The binder covered a small patch on the Excise protein: one face of a helix, mixing aromatic and polar side chains, plus the loop at either end. All structures and binding effects here were predicted by computation, and none was measured.

Target sequence: MQQHTSNEPFLMTLEDFAREAQVSLATARYWRQVGYGPRYARIGRRVMVQREEAREWLRQQFREA

Starting minibinder, 92 residues: SDAGVPPAELGRIVERSGRRTLREETGLTRRERRVVRRIVRRLVQAIRERGLSILDAFVLALEENAEEANEAVVEVFAEISIRVTEEVRRLQ

This is the structural model for those sequences.
Amino acid sequence: MQQHTSNEPFLMTLEDFAREAQVSLATARYWRQVGYGPRYARIGRRVMVQREEAREWLRQQFREA
Amino acid sequence: SDAGVPPAELGRIVERSGRRTLREETGLTRRERRVVRRIVRRLVQAIRERGLSILDAFVLALEENAEEANEAVVEVFAEISIRVTEEVRRLQ
Repeated sequence: MQQHTSNEPFLMTLEDFAREAQVSLATARYWRQVGYGPRYARIGRRVMVQREEAREWLRQQFREA
Repeated sequence: SDAGVPPAELGRIVERSGRRTLREETGLTRRERRVVRRIVRRLVQAIRERGLSILDAFVLALEENAEEANEAVVEVFAEISIRVTEEVRRLQ
């Protein structure tokens, strides 16, 4: 089992993801509905993204240009 | 990809899919329906005038209307996007 030394939360909310991607919450919701972006999961009443997966997905968008 | 579909035809597909989706949707308020129709109109304009891809055009229209695009509006808008994408794929 790998030990993580970072104090960052493992998950981020959809709102956090929208902020990091610099889009509106409306766009982040749209992306989720159409299957675009990192993997999304509903956990309770919240939609969440794994922080590491969100950041990797964002990095990949620059390489596709 | 929407490569090979002329902007005018893509615009018609979006208009048709928008009308169908709105006709089938019974849970929207009158205000929400008005917002969806406005967003679709701007989306069609962007496709015809700028030649944007489906994804880019839908995002542009949402960003221009983000304050009025509540969750219900976004759900209907996304359904339209899915239908448009499926229709374009059948033409290929």

From binder helix 3, L55, F58, V59 and L62 gathered around target Y30, while E63 hydrogen-bonded to target S24 and T27. From helix 4, V74, F77 and A78 met the same tyrosine, and S81 hydrogen-bonded to it. Every swap was made in the binder, and each mutant was compared with the baseline, meaning the best design up to that point.

## Mutant 1: L55E and E63D

The binder with L55E and E63D was a weaker predicted hit than the baseline. L55 had rested against target Y30 and Y36, whereas glutamate found no lasting contact. The shorter D63 still hydrogen-bonded to target S24 and T27, but lost the packing against S24 and the bond to its backbone. Either swap could have outweighed a new contact between binder L62 and target A26, and neither was kept.

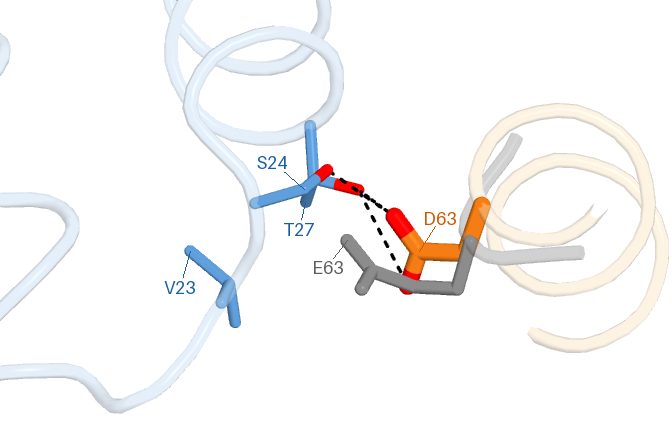
E63D beside target V23, S24 and T27, with the old side chain gray, the new one orange and target residues blue. Each close-up shows one of several predicted models, with close polar atoms joined by dashes; some don't hold up in repeat predictions, and the text doesn't count them.

## Mutant 2: I54L

Bearing I54L, the binder was predicted to hold the target less strongly. Neither side chain at this helix 3 position made steady contact with the target, and binder L62 actually gained packing against target A26 and T27. The contacts did not explain the loss, and isoleucine stayed.

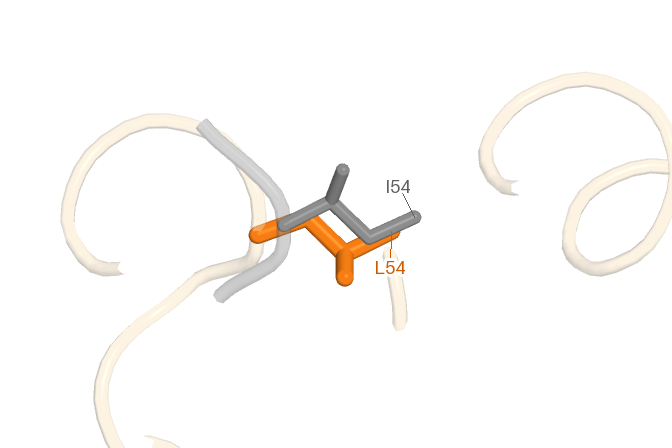
I54L, with no target residue near enough to draw.

## Mutant 3: F58M and L62Y

Incorporating F58M and L62Y sharply reduced predicted affinity. Both original residues had leaned on target Y30 from helix 3, and the mutant could not be placed reliably on the target. A larger, more polar tyrosine at 62 may have crowded the site, but its effect could not be separated from the methionine's. Both swaps were dropped.

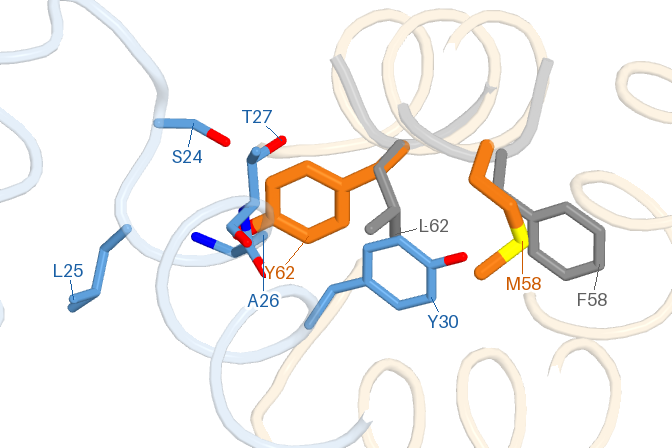
F58M and L62Y laid onto the baseline pose, near target A26, T27 and Y30.

## Mutant 4: E63Q and A78V

When E63Q and A78V were applied, modelled binding went far down. No trustworthy bound arrangement emerged. Glutamine removed the charge from the group that had bonded to target S24 and T27, and valine added a branch where A78 had sat against target Y30 and Q33. Weaker hydrogen bonds and crowding were both plausible causes, and the baseline stood.

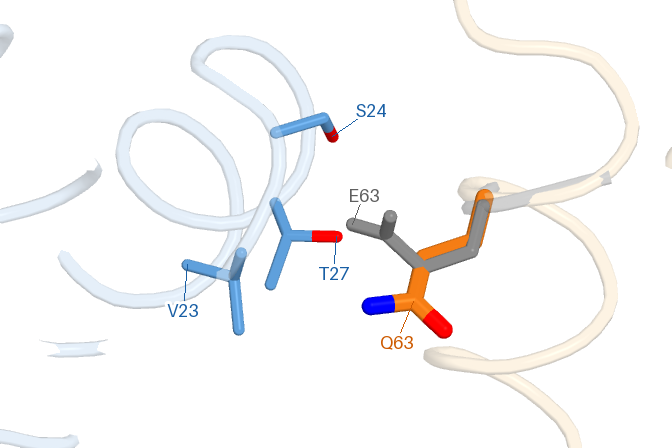
E63Q overlaid on the baseline pose, with target V23, S24 and T27.

## Mutant 5: L62P and A78R

The L62P and A78R pair was flagged for a large fall in predicted affinity. L62 and A78 had both touched target Y30, and the mutant's position on the target was uncertain. Proline, which cannot donate a backbone hydrogen bond, may have distorted helix 3, while arginine may have been too long for alanine's space. Neither was retained.

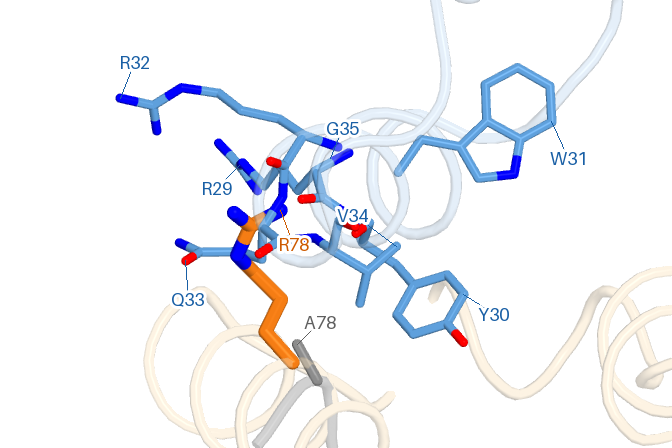
A78R superimposed on the baseline pose, facing target R29 through G35.

## Mutant 6: D2E

With D2E, the binder was a comparable hit to the baseline in the prediction. This loop position made no steady target contact with either acid, so a slightly longer side chain of the same charge presumably had little to act on. D2 remained.

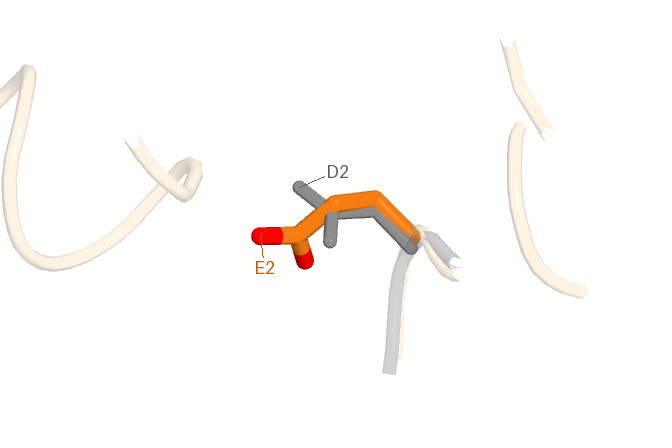
D2E, with no target residue within drawing distance.

## Mutant 7: A78F

Carrying A78F, the binder was computed to bind far less strongly. Alanine's methyl group had fitted against target Y30 and Q33, while the phenylalanine version had no dependable pose. As a lone swap, this showed that a change at 78 was enough to spoil the predicted complex, probably because helix 4 lay too close to the target to admit a ring. Alanine was kept.

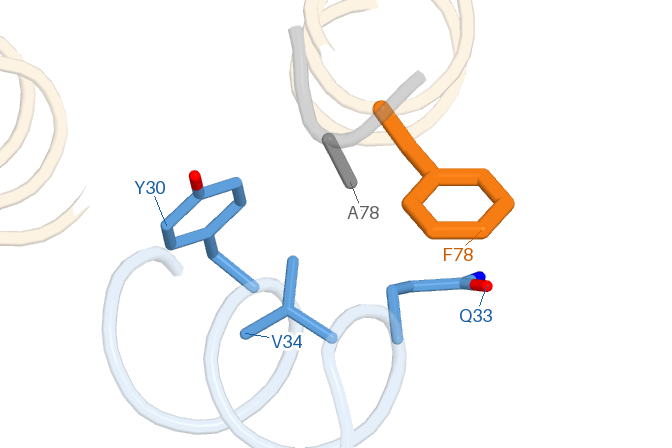
A78F next to target Y30, Q33 and V34.

## Mutant 8: L55P and E63D

Introducing L55P and E63D cut expected affinity severely. As in mutant 1, position 55 lost target Y30 and Y36, D63 no longer reached the target S24 backbone, and binder L62 picked up target A26. The two mutants differed only at 55, so the steeper fall pointed to proline, which likely strained helix 3 as well as removing the leucine's packing. The starting design remained the baseline.

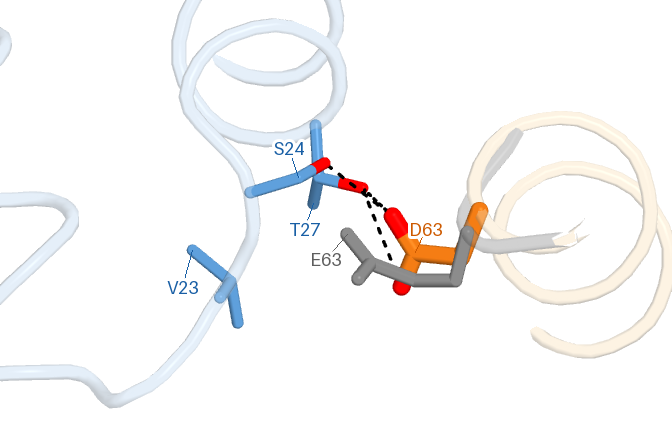
E63D alongside target V23, S24 and T27.

## Mutant 9: E75S and F77I

With E75S and F77I applied, predicted binding went up. On helix 4, position 75 only grazed target Q33 before and after. F77 had packed against target Y30, whereas isoleucine merely brushed it, and binder A78 lost its contact with that ring too.

Thinner packing did not readily explain a gain. Less bulk near the tyrosine might have eased the fit, but neither swap was tested alone. Both went into the new baseline.

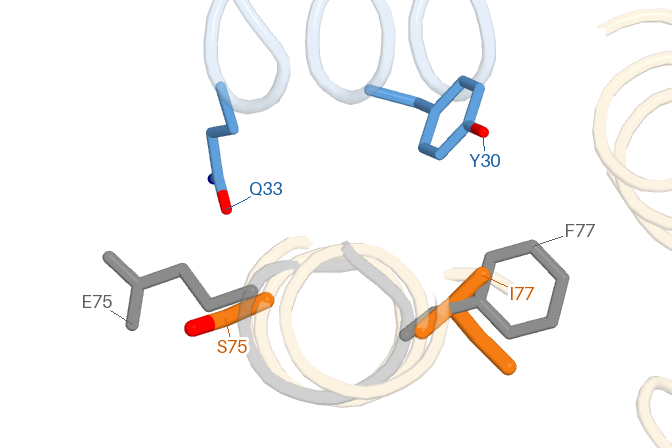
E75S and F77I with target Y30 and Q33.

## Mutant 10: E63Q and V74Q

For E63Q with V74Q, the computed affinity call was sharply down. E63 had packed against target V23 and S24 besides making its hydrogen bonds, and V74 had nestled among target A26, R29 and Y30. The mutant had no reliable placement. Burying a longer, polar glutamine at 74 could have been costly, as could losing the charge at 63. Both swaps were discarded.

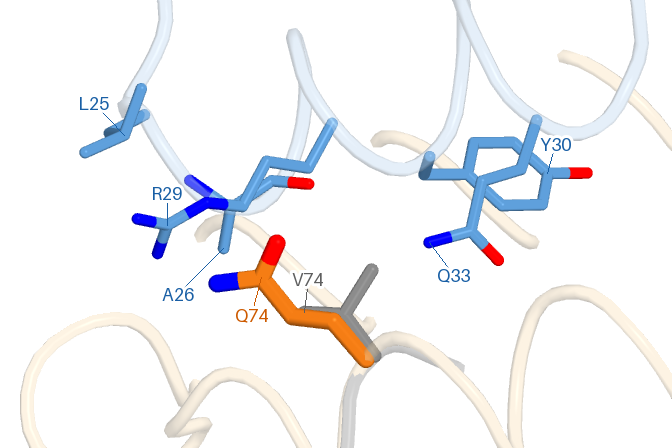
V74Q laid over the baseline pose, among target A26, R29, Y30 and Q33.

## Mutant 11: F58A

The F58A binder was a stronger predicted hit than the baseline. Alanine still touched target Y30, and binder I77 and A78 now packed against that ring, although binder V59 lost contact with it. The likely reading was that removing the phenyl group let the tyrosine settle against helix 4. F58A joined E75S and F77I in the baseline.

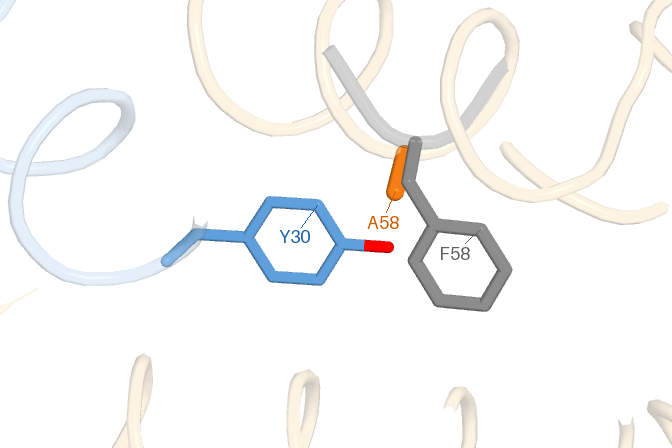
F58A beside target Y30.

## Mutant 12: I82V

Bearing I82V, the binder was expected to bind with about the same strength. Isoleucine had only skimmed target Q33 and V34, and valine skimmed V34 alone. Trimming a carbon at the rim of the interface apparently mattered little, and the swap was not carried forward.

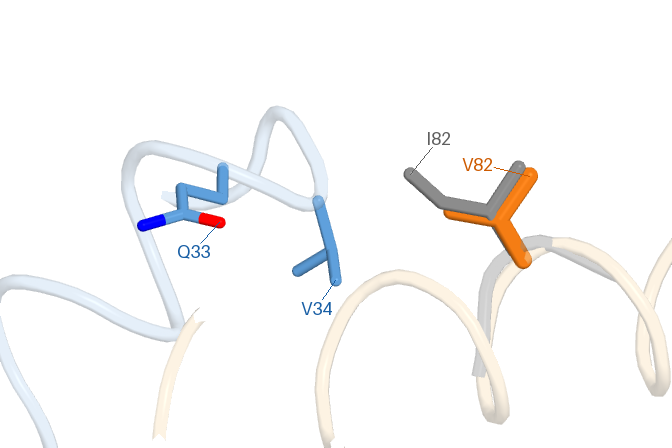
I82V near target Q33 and V34.

## Mutant 13: L62N and A78Y

Incorporating L62N and A78Y greatly lowered modelled affinity. Asparagine put a polar amide where leucine had covered target Y30, and tyrosine put a large ring where alanine had met target Y30 and Q33. No convincing complex was predicted. That echoed A78F, so crowding at 78 may have sufficed, leaving the cost of L62N unknown. The baseline was unchanged.

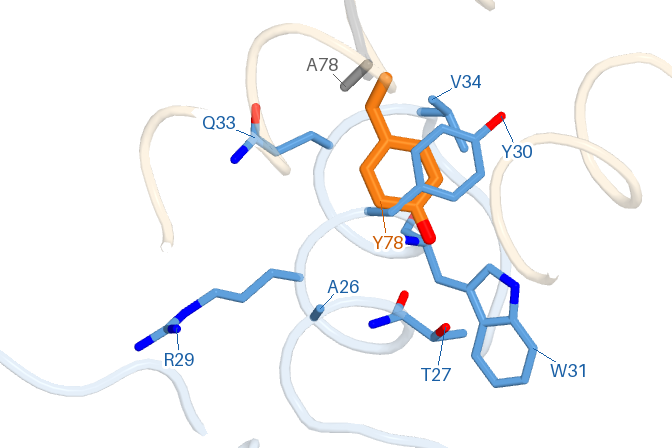
A78Y placed on the baseline pose, with target residues including Y30, Q33 and V34.

## Mutant 14: A58Y

Once A58Y was applied, predicted binding dropped a long way. The new tyrosine still packed against target Y30, but binder I77 lost its hold on that residue. This roughly reversed mutant 11 and supported the idea that an aromatic ring at 58 kept target Y30 from seating against helix 4. A58 stayed.

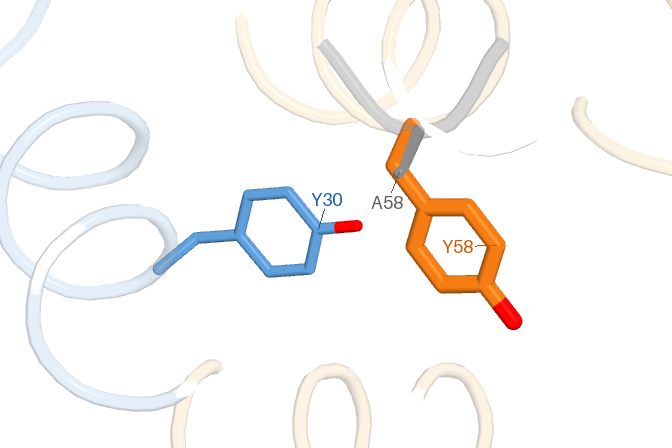
A58Y next to target Y30.

## Mutant 15: S75D

S75D came back essentially flat for predicted affinity. Serine had hardly reached target Q33, whereas aspartate hydrogen-bonded to it and formed a salt bridge with target R29. Binder E71 also gained a salt bridge to that arginine. Such pairings often barely repay the cost of shedding water, which may have been the case here. The baseline kept serine.

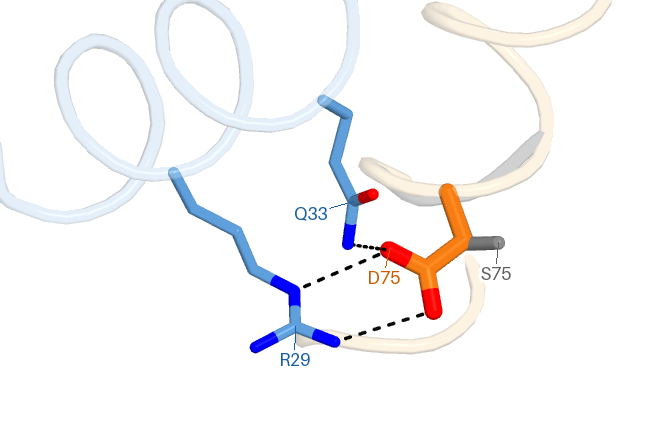
S75D with target R29 and Q33.

## Mutant 16: L55G and A58G

The binder with L55G and A58G was predicted to be a weaker hit than the baseline. L55 had lain against target Y30 and Y36, and A58 against Y30, but the glycines made only glancing contact with Y30. Lost nonpolar surface and a floppier helix 3 could both have contributed. Neither swap was adopted.

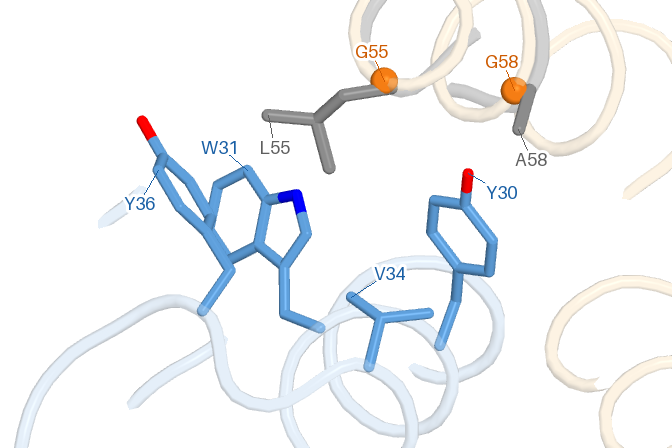
L55G and A58G across from target Y30, W31, V34 and Y36.

## The overall picture

The best design was mutant 11, which carried F58A, E75S and F77I. Its predicted binding was far better than the start's, and its interface was modelled with confidence.

Final sequence: SDAGVPPAELGRIVERSGRRTLREETGLTRRERRVVRRIVRRLVQAIRERGLSILDAAVLALEENAEEANEAVVSVIAEISIRVTEEVRRLQ

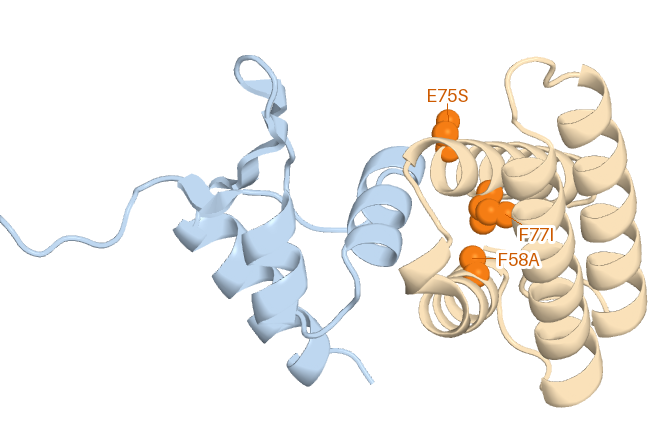
The whole final complex, with the target pale blue, the binder pale orange and the F58A, E75S and F77I side chains as orange spheres.

The predictions favored a snug, mostly aliphatic cradle for target Y30, built from binder L55, A58, L62, V74, I77 and A78, with S81 supplying a hydrogen bond. Alanine did better than the aromatic rings tried at 58 and 78. Leucine at 55 also reached target Y36, and valine at 59, never varied, covered target T27 and W31. At the polar end, glutamate at 63 had the length to bond to the target S24 backbone as well as to S24 and T27. The preferences at 55, 62, 63, 74 and 77 were less certain, since they came only from paired swaps.

The things to avoid, by these predictions, were bulk at 58 or 78 and proline in helix 3. Glycines in that helix, polar replacements at 55, 62 or 74, and a shorter or neutral residue at 63 were probably unwelcome too. Extra salt bridges to target R29 brought no clear predicted benefit, so the fit around target Y30 looked like the better place to spend design effort.